# Design review of a minibinder against a Timeless N-terminal domain-containing protein

The target is a Timeless N-terminal domain-containing protein from Neoptera.

Target sequence: MSSMLSAELAATCSALGYFDSKAKKYFADSNTLEAVKDLIRYLRRDDSSHAIRRELGESMVLQTDLLPLLKCYWEETDLFDVLLRLIVNLTTPALILFDEEVPTDKTARNHYLQMEEHLQSYKEAFVDDDVWAVLSTKLSQILEIVNLLFFYSSAAD

Starting binder: GKSRDEFIEIFKELIDGDDDFKKSFQKAQLKLFEKLEKVKKHNNNPEVRRAFRFIIRLTKDIFAFFKNFFEEKEKKE

The two are predicted to dock like this:
């Protein structure tokens, strides 16, 4: 059974932080930002990216760690950027992410689809309206920043 | 939900209220990149340029995330 994270991935995921049930809040670790960056680096490995995406999906790290981090720490700009990049990678079907074709062979196709069964649990995680509140806030902030920068650049001319 | 609807409304406002969500998503990406390239062209301050590269990447990630969600909604319809 290879559904458990490798020791390297498990150590990296444990560095993301922890949930405090009394405070009902997720707390980042001092190494949280680097742990997120490490996960992104693992996902860039061409020969193992699919397996790592599946292992992370089966670990439930998106639901238990990454989405709580997003909701609790969205104002930390550097963390939010890398966290969102990781979340987008994990939640994007490999067909789209890698511009791949679904195999036509029945056995290969079934294996390919099986590798991404975890994506269904992600759809359920994004029913969470608080996640959408964070995304809406960030999009509004980006729009405001873009408008200010256009104004500032014009004045500098 | 309500927050999702607010996200969609903000996104539509960015692209002049076009209700064709797929076209609107692509238009918003193009408009944002055009605005950012114009500012980058006129500003030689390295910190401003660094801020623009950050905003471009963050905006791309938000748009990609949003596109994945809406592509699934369109398939259901």
């Amino acid at each position: 059974m290879s559904s458990m994270l490798s020791a390297e991935l498990a150590a990296t995921c444990s560095a993301l932080g922890y949930f405090d049930s009394k405070a009902k809040k997720y707390f980042a670790d001092s190494n949280t930002l680097e742990a997120v960056k490490d996960l992104i680096r693992y996902l860039r490995r061409d020969d193992s990216s699919h397996a790592i995406r599946r292992e992370l999906g089966e670990s439930m790290v998106l639901q238990t760690d990454l989405l709580p981090l997003l909701k609790c720490y969205w104002e930390e700009t550097d963390l939010f950027d890398v966290l969102l990049r990781l979340i987008v990678n994990l939640t994007t079907p490999a067909l789209i992410l890698f511009d791949e074709e679904v195999p036509t062979d029945k056995t290969a196709r079934n294996h390919y689809l099986q590798m991404e069964e975890h994506l269904q649990s992600y759809k359920e995680a994004f029913v969470d309206d608080d996640v959408w509140a964070v995304l809406s806030t960030k999009l509004s902030q980006i729009l405001e920043i873009v408008n200010l920068l256009f104004f500032y650049s014009s004045a500098a001319d | 939900g309500k927050s999702r609807d607010e996200f969609i409304e903000i996104f539509k406002e960015l692209i002049d209220g076009d209700d064709d969500f797929k076209k609107s998503f692509q238009k918003a990406q193009l408009k944002l990149f055009e605005k950012l390239e114009k500012v980058k062209k006129h500003n030689n301050n390295p910190e401003v340029r660094r801020a623009f590269r950050f905003i471009i990447r963050l905006t791309k990630d938000i748009f990609a995330f949003f596109k994945n969600f809406f592509e699934e909604k369109e398939k259901k319809e």

All structures and outcomes here are computed from a structural model, so they are plausible predictions that no measurement has confirmed.

## The binder's helical faces

The first candidate, Ser3Met + Phe7Asn + Phe65Glu, ranks lower than the starting binder, which remains the current lead. It trades aromatic rings in helices 1 and 3 for polar groups and removes a hydroxyl near the N-terminus. Neither design can be placed reliably on the target, so contacts cannot explain the difference.

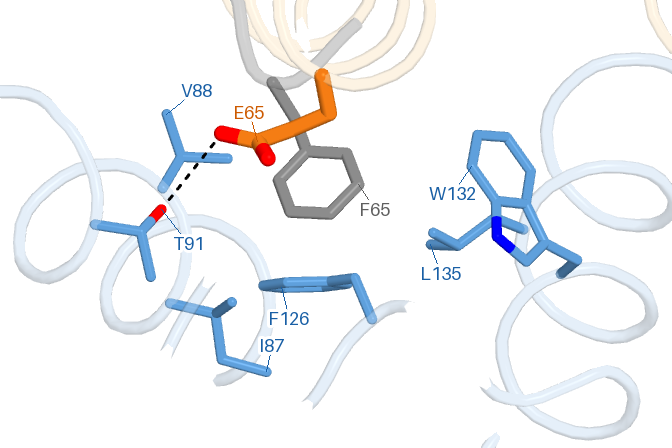
Phe65Glu, with the old side chain in gray, the new one in orange, and target residues including Ile87, Phe126 and Trp132 in blue. Dashes in these pictures mark polar contacts in a single prediction; the description keeps to bonds found in a majority of the models.

Val39Asp + Phe54Arg + Phe69Ala brings a large predicted gain and becomes the current lead. The binder now adopts a definite position. Asp39 in helix 2 hydrogen-bonds to target Ser153. In helix 3, Arg54 forms a salt bridge with target Asp81, despite the nearby positive charge of target Lys138, and Ala69 fits against target Phe126 and Trp132. Polar pairing and reduced bulk may both help, but no substitution can be credited alone.

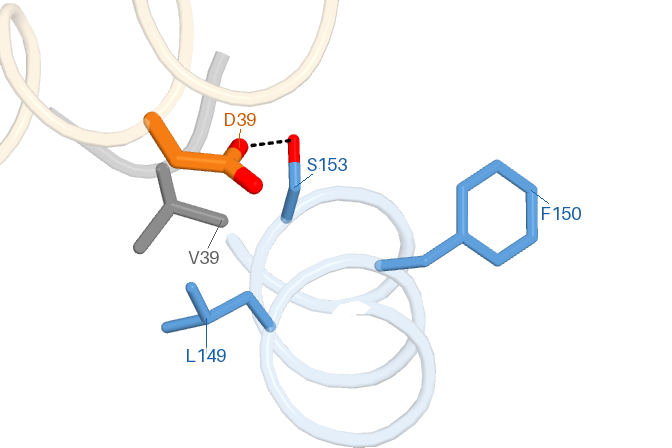
Val39Asp beside target Leu149, Phe150 and Ser153.

With Leu32Phe in helix 2, predicted affinity rises, and the substitution is kept. Leucine lies against target Val146, whereas phenylalanine also reaches target Phe150, and binder Ile55 gains contact with target Ile142. The larger ring probably covers this hydrophobic patch more fully.

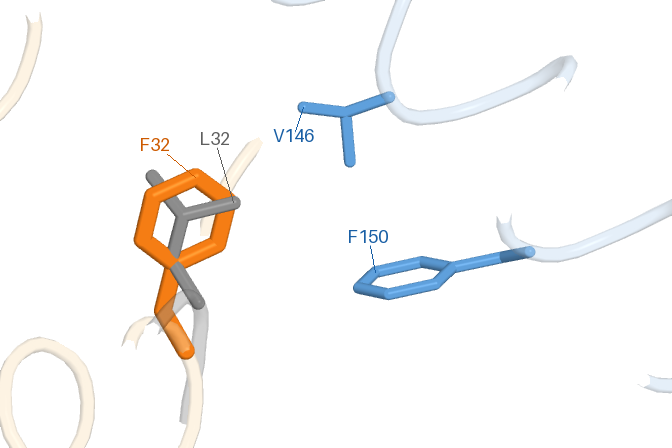
Leu32Phe beside target Val146 and Phe150.

## The end of helix 2 and the first loop

His42Lys is predicted to destabilize the complex severely. Neither side chain holds a lasting target contact from this site in helix 2, so there is no local explanation. Elsewhere, binder Phe11 and Asp39 gain packing, but Lys2 and Ser3 lose their hydrogen bonds to target Asp129.

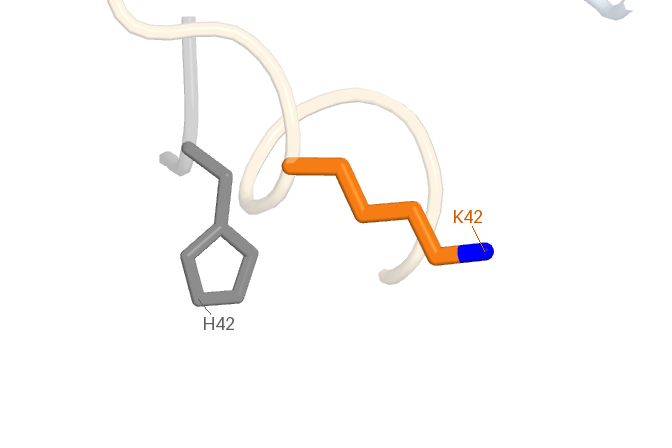
His42Lys, with no target residue near enough to draw.

Gly17Ser ranks far lower than the current lead. This loop position makes no stable contact with either residue, yet the binder shifts, gaining packing elsewhere and losing its hydrogen bonds to target Asp129. Glycine may permit a backbone turn that positions helix 1 and that serine makes less easily.

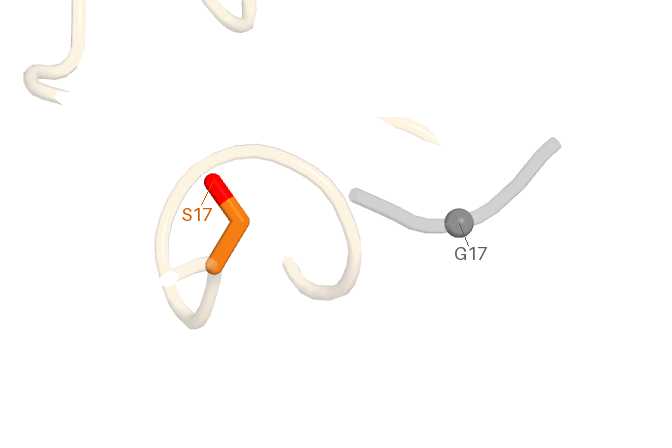
Gly17Ser, with the old binder overlaid on the new pose and no target residue within drawing range.

## The N-terminus, helix 1 and neighbouring helices

Under Gly1Asn + Arg4Leu + Ala69Leu, the modelled interface deteriorates sharply, and the binder no longer has a reliable placement. In the current lead, Gly1 grazes target Asp129, Arg4 rests on target Trp132, and Ala69 meets that same ring and target Phe126. Leucine could be too bulky at position 69, although losing Arg4 may matter as much.

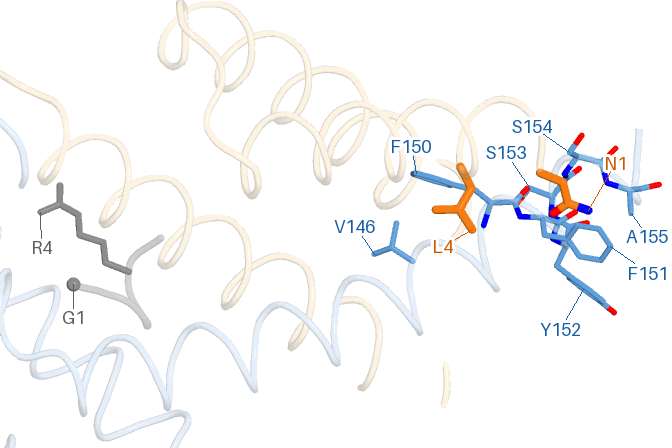
Arg4Leu and Gly1Asn, overlaid on the earlier design's pose, with target residues including Val146, Phe150 and Tyr152.

Lys2Asn + Thr59Phe + Ile62Leu gives a predicted loss. Light contacts in helix 3 become firmer: Phe59 presses on target Leu139 and Ile142, and Leu62 on target Leu84, Leu135, Lys138 and Leu139. However, position 2 loses its backbone hydrogen bond to target Asp129, and binder Ile10 and Glu13 lose packing. Fuller contact along helix 3 may come at the expense of helix 1.

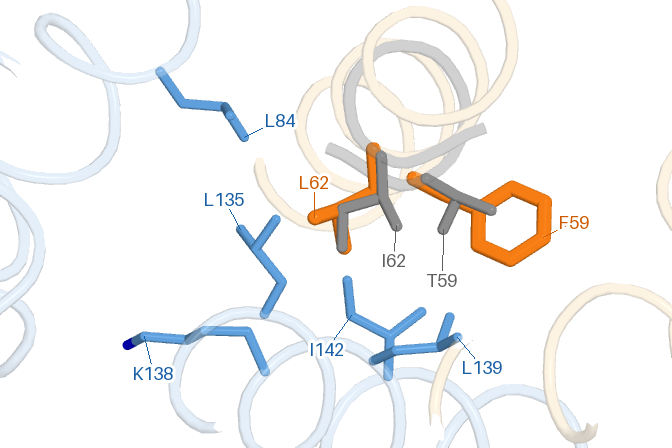
Ile62Leu and Thr59Phe among target Leu84, Leu135, Lys138, Leu139 and Ile142.

For Lys2Arg + Arg4Ile + Phe7Trp, predicted affinity falls. Phe7 nestles among target Trp132, Leu135, Ser136 and Leu139, whereas Trp7 only brushes target Leu143 in a shifted pose. Position 4 moves from target Trp132 to Ser140, and the hydrogen bonds to target Asp129 disappear. The indole may be too large for the phenylalanine's site.

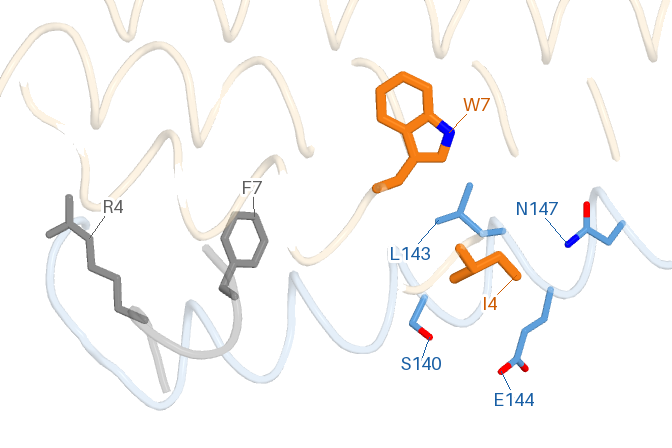
Phe7Trp and Arg4Ile, with the old binder overlaid on the new pose, near target Ser140, Leu143, Glu144 and Asn147.

Ser3Ala + Leu14Phe + Asp39Ile ranks lower. Ala3 keeps the packing against target Asp129, Trp132 and Ala133, but neither of serine's hydrogen bonds. Ile39 gives up the hydrogen bond to target Ser153, and Phe14 retains target Leu143 while losing Val146. This suggests that hydrophobic groups do not replace polar pairing at the ends of the interface.

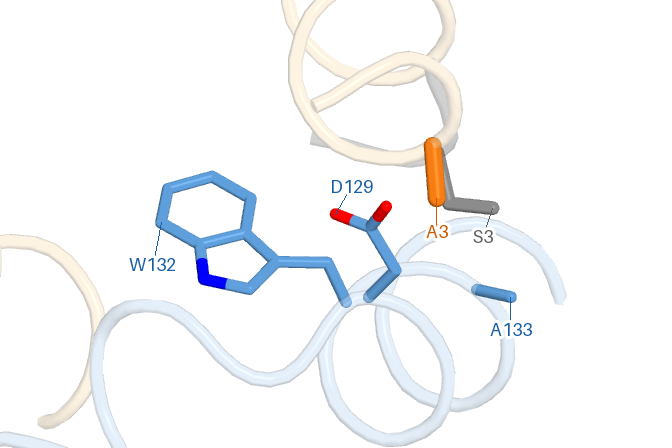
Ser3Ala beside target Asp129, Trp132 and Ala133.

Phe7Ser + Phe11Tyr + Phe65Tyr produces a large predicted loss. Ser7 keeps none of phenylalanine's packing, and the binder shifts and loses its hydrogen bonds to target Asp129. Tyr65 holds most of its helix 3 contacts but leaves target Trp132, which Tyr11 now meets. Emptying the hydrophobic site at position 7 is a likely contributor.

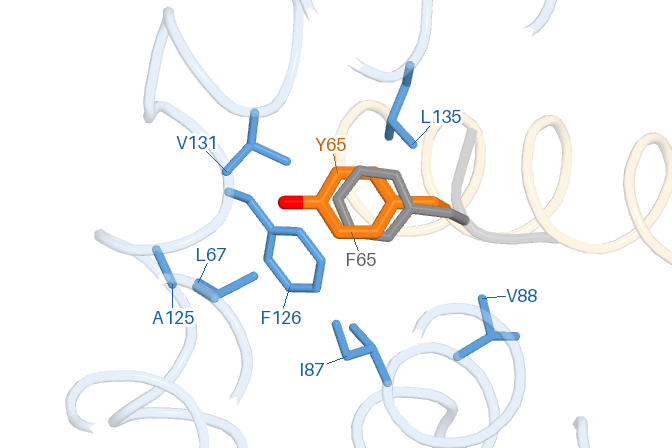
Phe65Tyr among target residues including Ile87, Phe126, Val131 and Leu135.

With Gly1Arg + Leu36Thr + Glu71Leu, predicted affinity falls steeply. Positions 1 and 36 lose light contacts with target Asp129 and Val146, respectively, while Leu71 in helix 3 only skims target Ile96. The pose moves, and the N-terminal hydrogen bonds break again. Threonine may be too short and polar for its site in helix 2, but such faint contacts explain little.

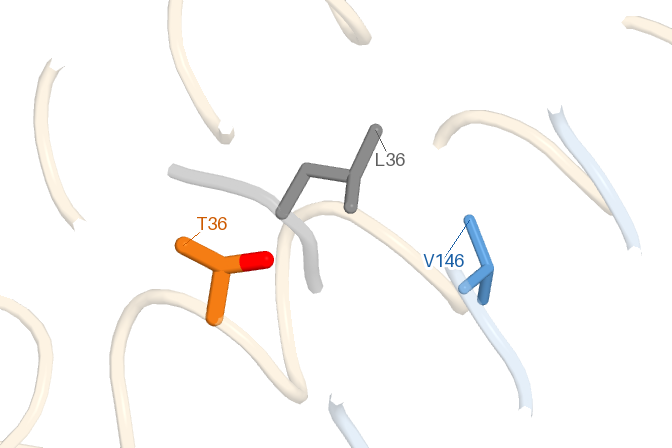
Leu36Thr beside target Val146.

## Helices 2 and 3 and the C-terminal tail

His42Lys + Lys73Leu + Lys75Ile is predicted to stabilize the complex, and all three substitutions enter the current lead. Lys42 now forms a salt bridge with target Asp157, where histidine had no steady partner. In the previously unengaged tail, Leu73 lightly meets target Phe126 and Val127, while Ile75 stays free. Since His42Lys alone gives a large predicted loss, the tail substitutions make the difference, although their sparse contacts do not show how.

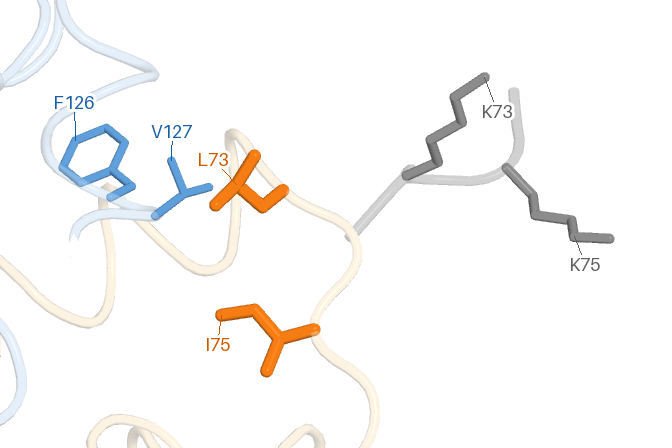
Lys73Leu and Lys75Ile, with the old binder overlaid on the new pose, near target Phe126 and Val127.

With Ser24Leu + Lys27Arg + Leu58Ile, the modelled interface deteriorates greatly. Positions 24 and 27 in helix 2 have no lasting target contact before or after. Leu58 in helix 3 spans target Phe80 and Ile142, whereas Ile58 lies against the charged target Asp81. The binder shifts and Ser3 loses contacts, perhaps because a side chain branched close to the backbone fits position 58 poorly.

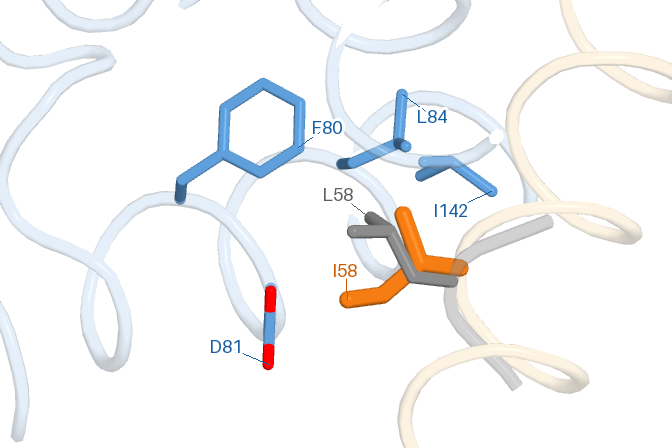
Leu58Ile among target Phe80, Asp81, Leu84 and Ile142.

Leu36Ile + Asp39Ala + Phe65Val ranks far lower. Val65 keeps target Phe126 and Leu135 but loses Ile87, Val131 and Trp132, so it probably underfills this hydrophobic pocket. Ile36 loses target Phe150, and Ala39 meets that ring instead of target Ser153. A new hydrogen bond from binder Lys35 to target Asn147 does not compensate.

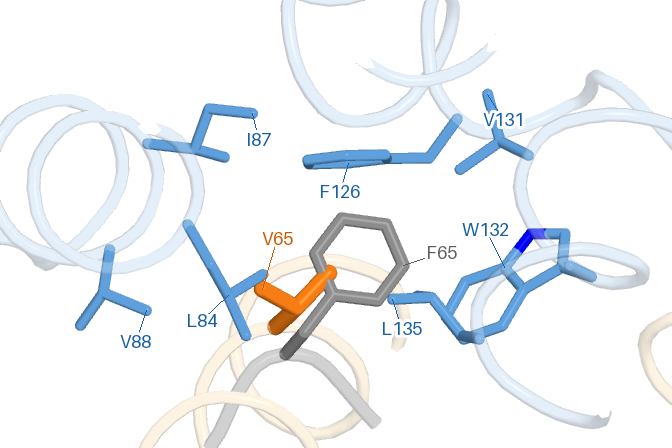
Phe65Val among target residues including Ile87, Phe126, Val131, Trp132 and Leu135.

Phe21Val + Ala28Ile + Glu71Phe is predicted to destabilize the complex strongly. Phe71 gains a backbone hydrogen bond to target Lys123, which requires no aromatic ring, while binder Ser3 loses its bonds to target Asp129. Positions 21 and 28 make no steady target contact in either design, so any effect they have may act through the binder's own fold.

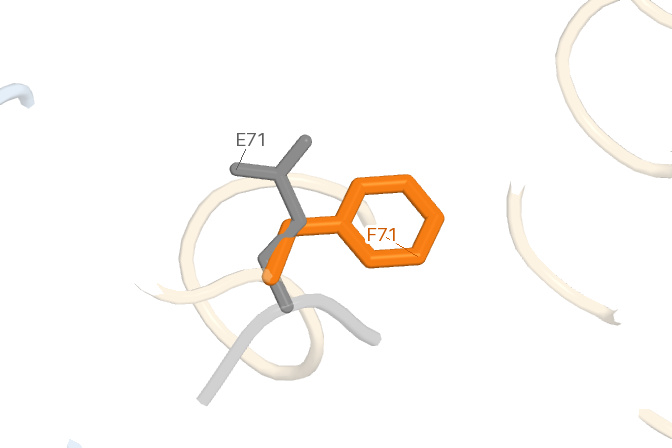
Glu71Phe, with no target residue close enough to show.

Ser24Leu + Val48Ile + Leu58Ile yields a large predicted loss. Leu24 remains unengaged, and Ile48 in helix 3 firms up a light contact with target Leu149. Ile58 keeps target Ile142 but again exchanges Phe80 for Asp81, and binder Ser3 and Ile10 lose contacts. Both candidates with Leu58Ile also carry Ser24Leu, so their effects cannot be separated.

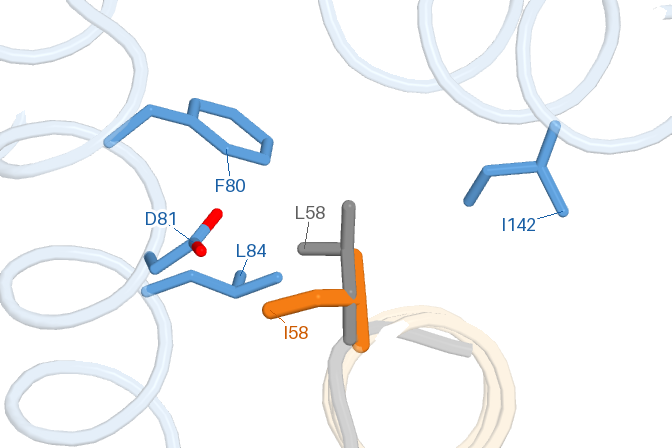
Leu58Ile in this candidate, beside target Phe80, Asp81, Leu84 and Ile142.

## The whole interface

The best design combines Leu32Phe + Val39Asp + His42Lys + Phe54Arg + Phe69Ala + Lys73Leu + Lys75Ile. It ranks far higher than the start, and its interface is predicted with confidence.

Final binder: GKSRDEFIEIFKELIDGDDDFKKSFQKAQLKFFEKLEKDKKKNNNPEVRRAFRRIIRLTKDIFAFFKNAFEELEIKE

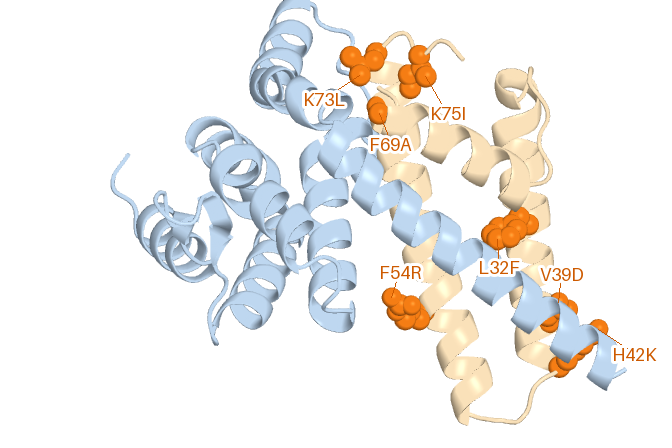
The final complex, with the target in pale blue, the binder in pale orange, and side chains that differ from the start as orange spheres.

The predictions favor a closely fitted hydrophobic centre. Binder Phe7 and Phe65 share target Trp132 and Leu135, with a small Ala69 against target Phe126 and Trp132. Binder Leu58 spans target Phe80 and Ile142, while binder Ile10, Leu14, Phe32 and Leu36 cover the target helix from Ser136 to Phe150. Only Phe32 has a predicted gain isolated by a single substitution, and in the final design it retains target Val146 but not Phe150.

Around that centre, the predictions favor complementary polar groups. Binder Ser3 hydrogen-bonds to target Asp129, and binder Asn43 to target Ser153, which binder Asp39 also touches. Binder Asn68 bonds to target Thr91 and Thr92. Salt bridges join binder Lys42, Arg54 and Asp61 to target Asp157, Asp81 and Arg85, respectively, although Lys42 is favored only alongside the hydrophobic tail substitutions.

The predictions disfavor serine in place of binder Gly17. Less certainly, because the substitutions come in groups, they disfavor replacing Phe7 or Phe65, enlarging Ala69, putting β-branched residues at 36 or 58, and removing polarity at 3 or 39. Most lower-ranking candidates gain packing somewhere while losing hydrogen bonds to target Asp129, so a new contact is best judged by whether helix 1 stays seated in the model.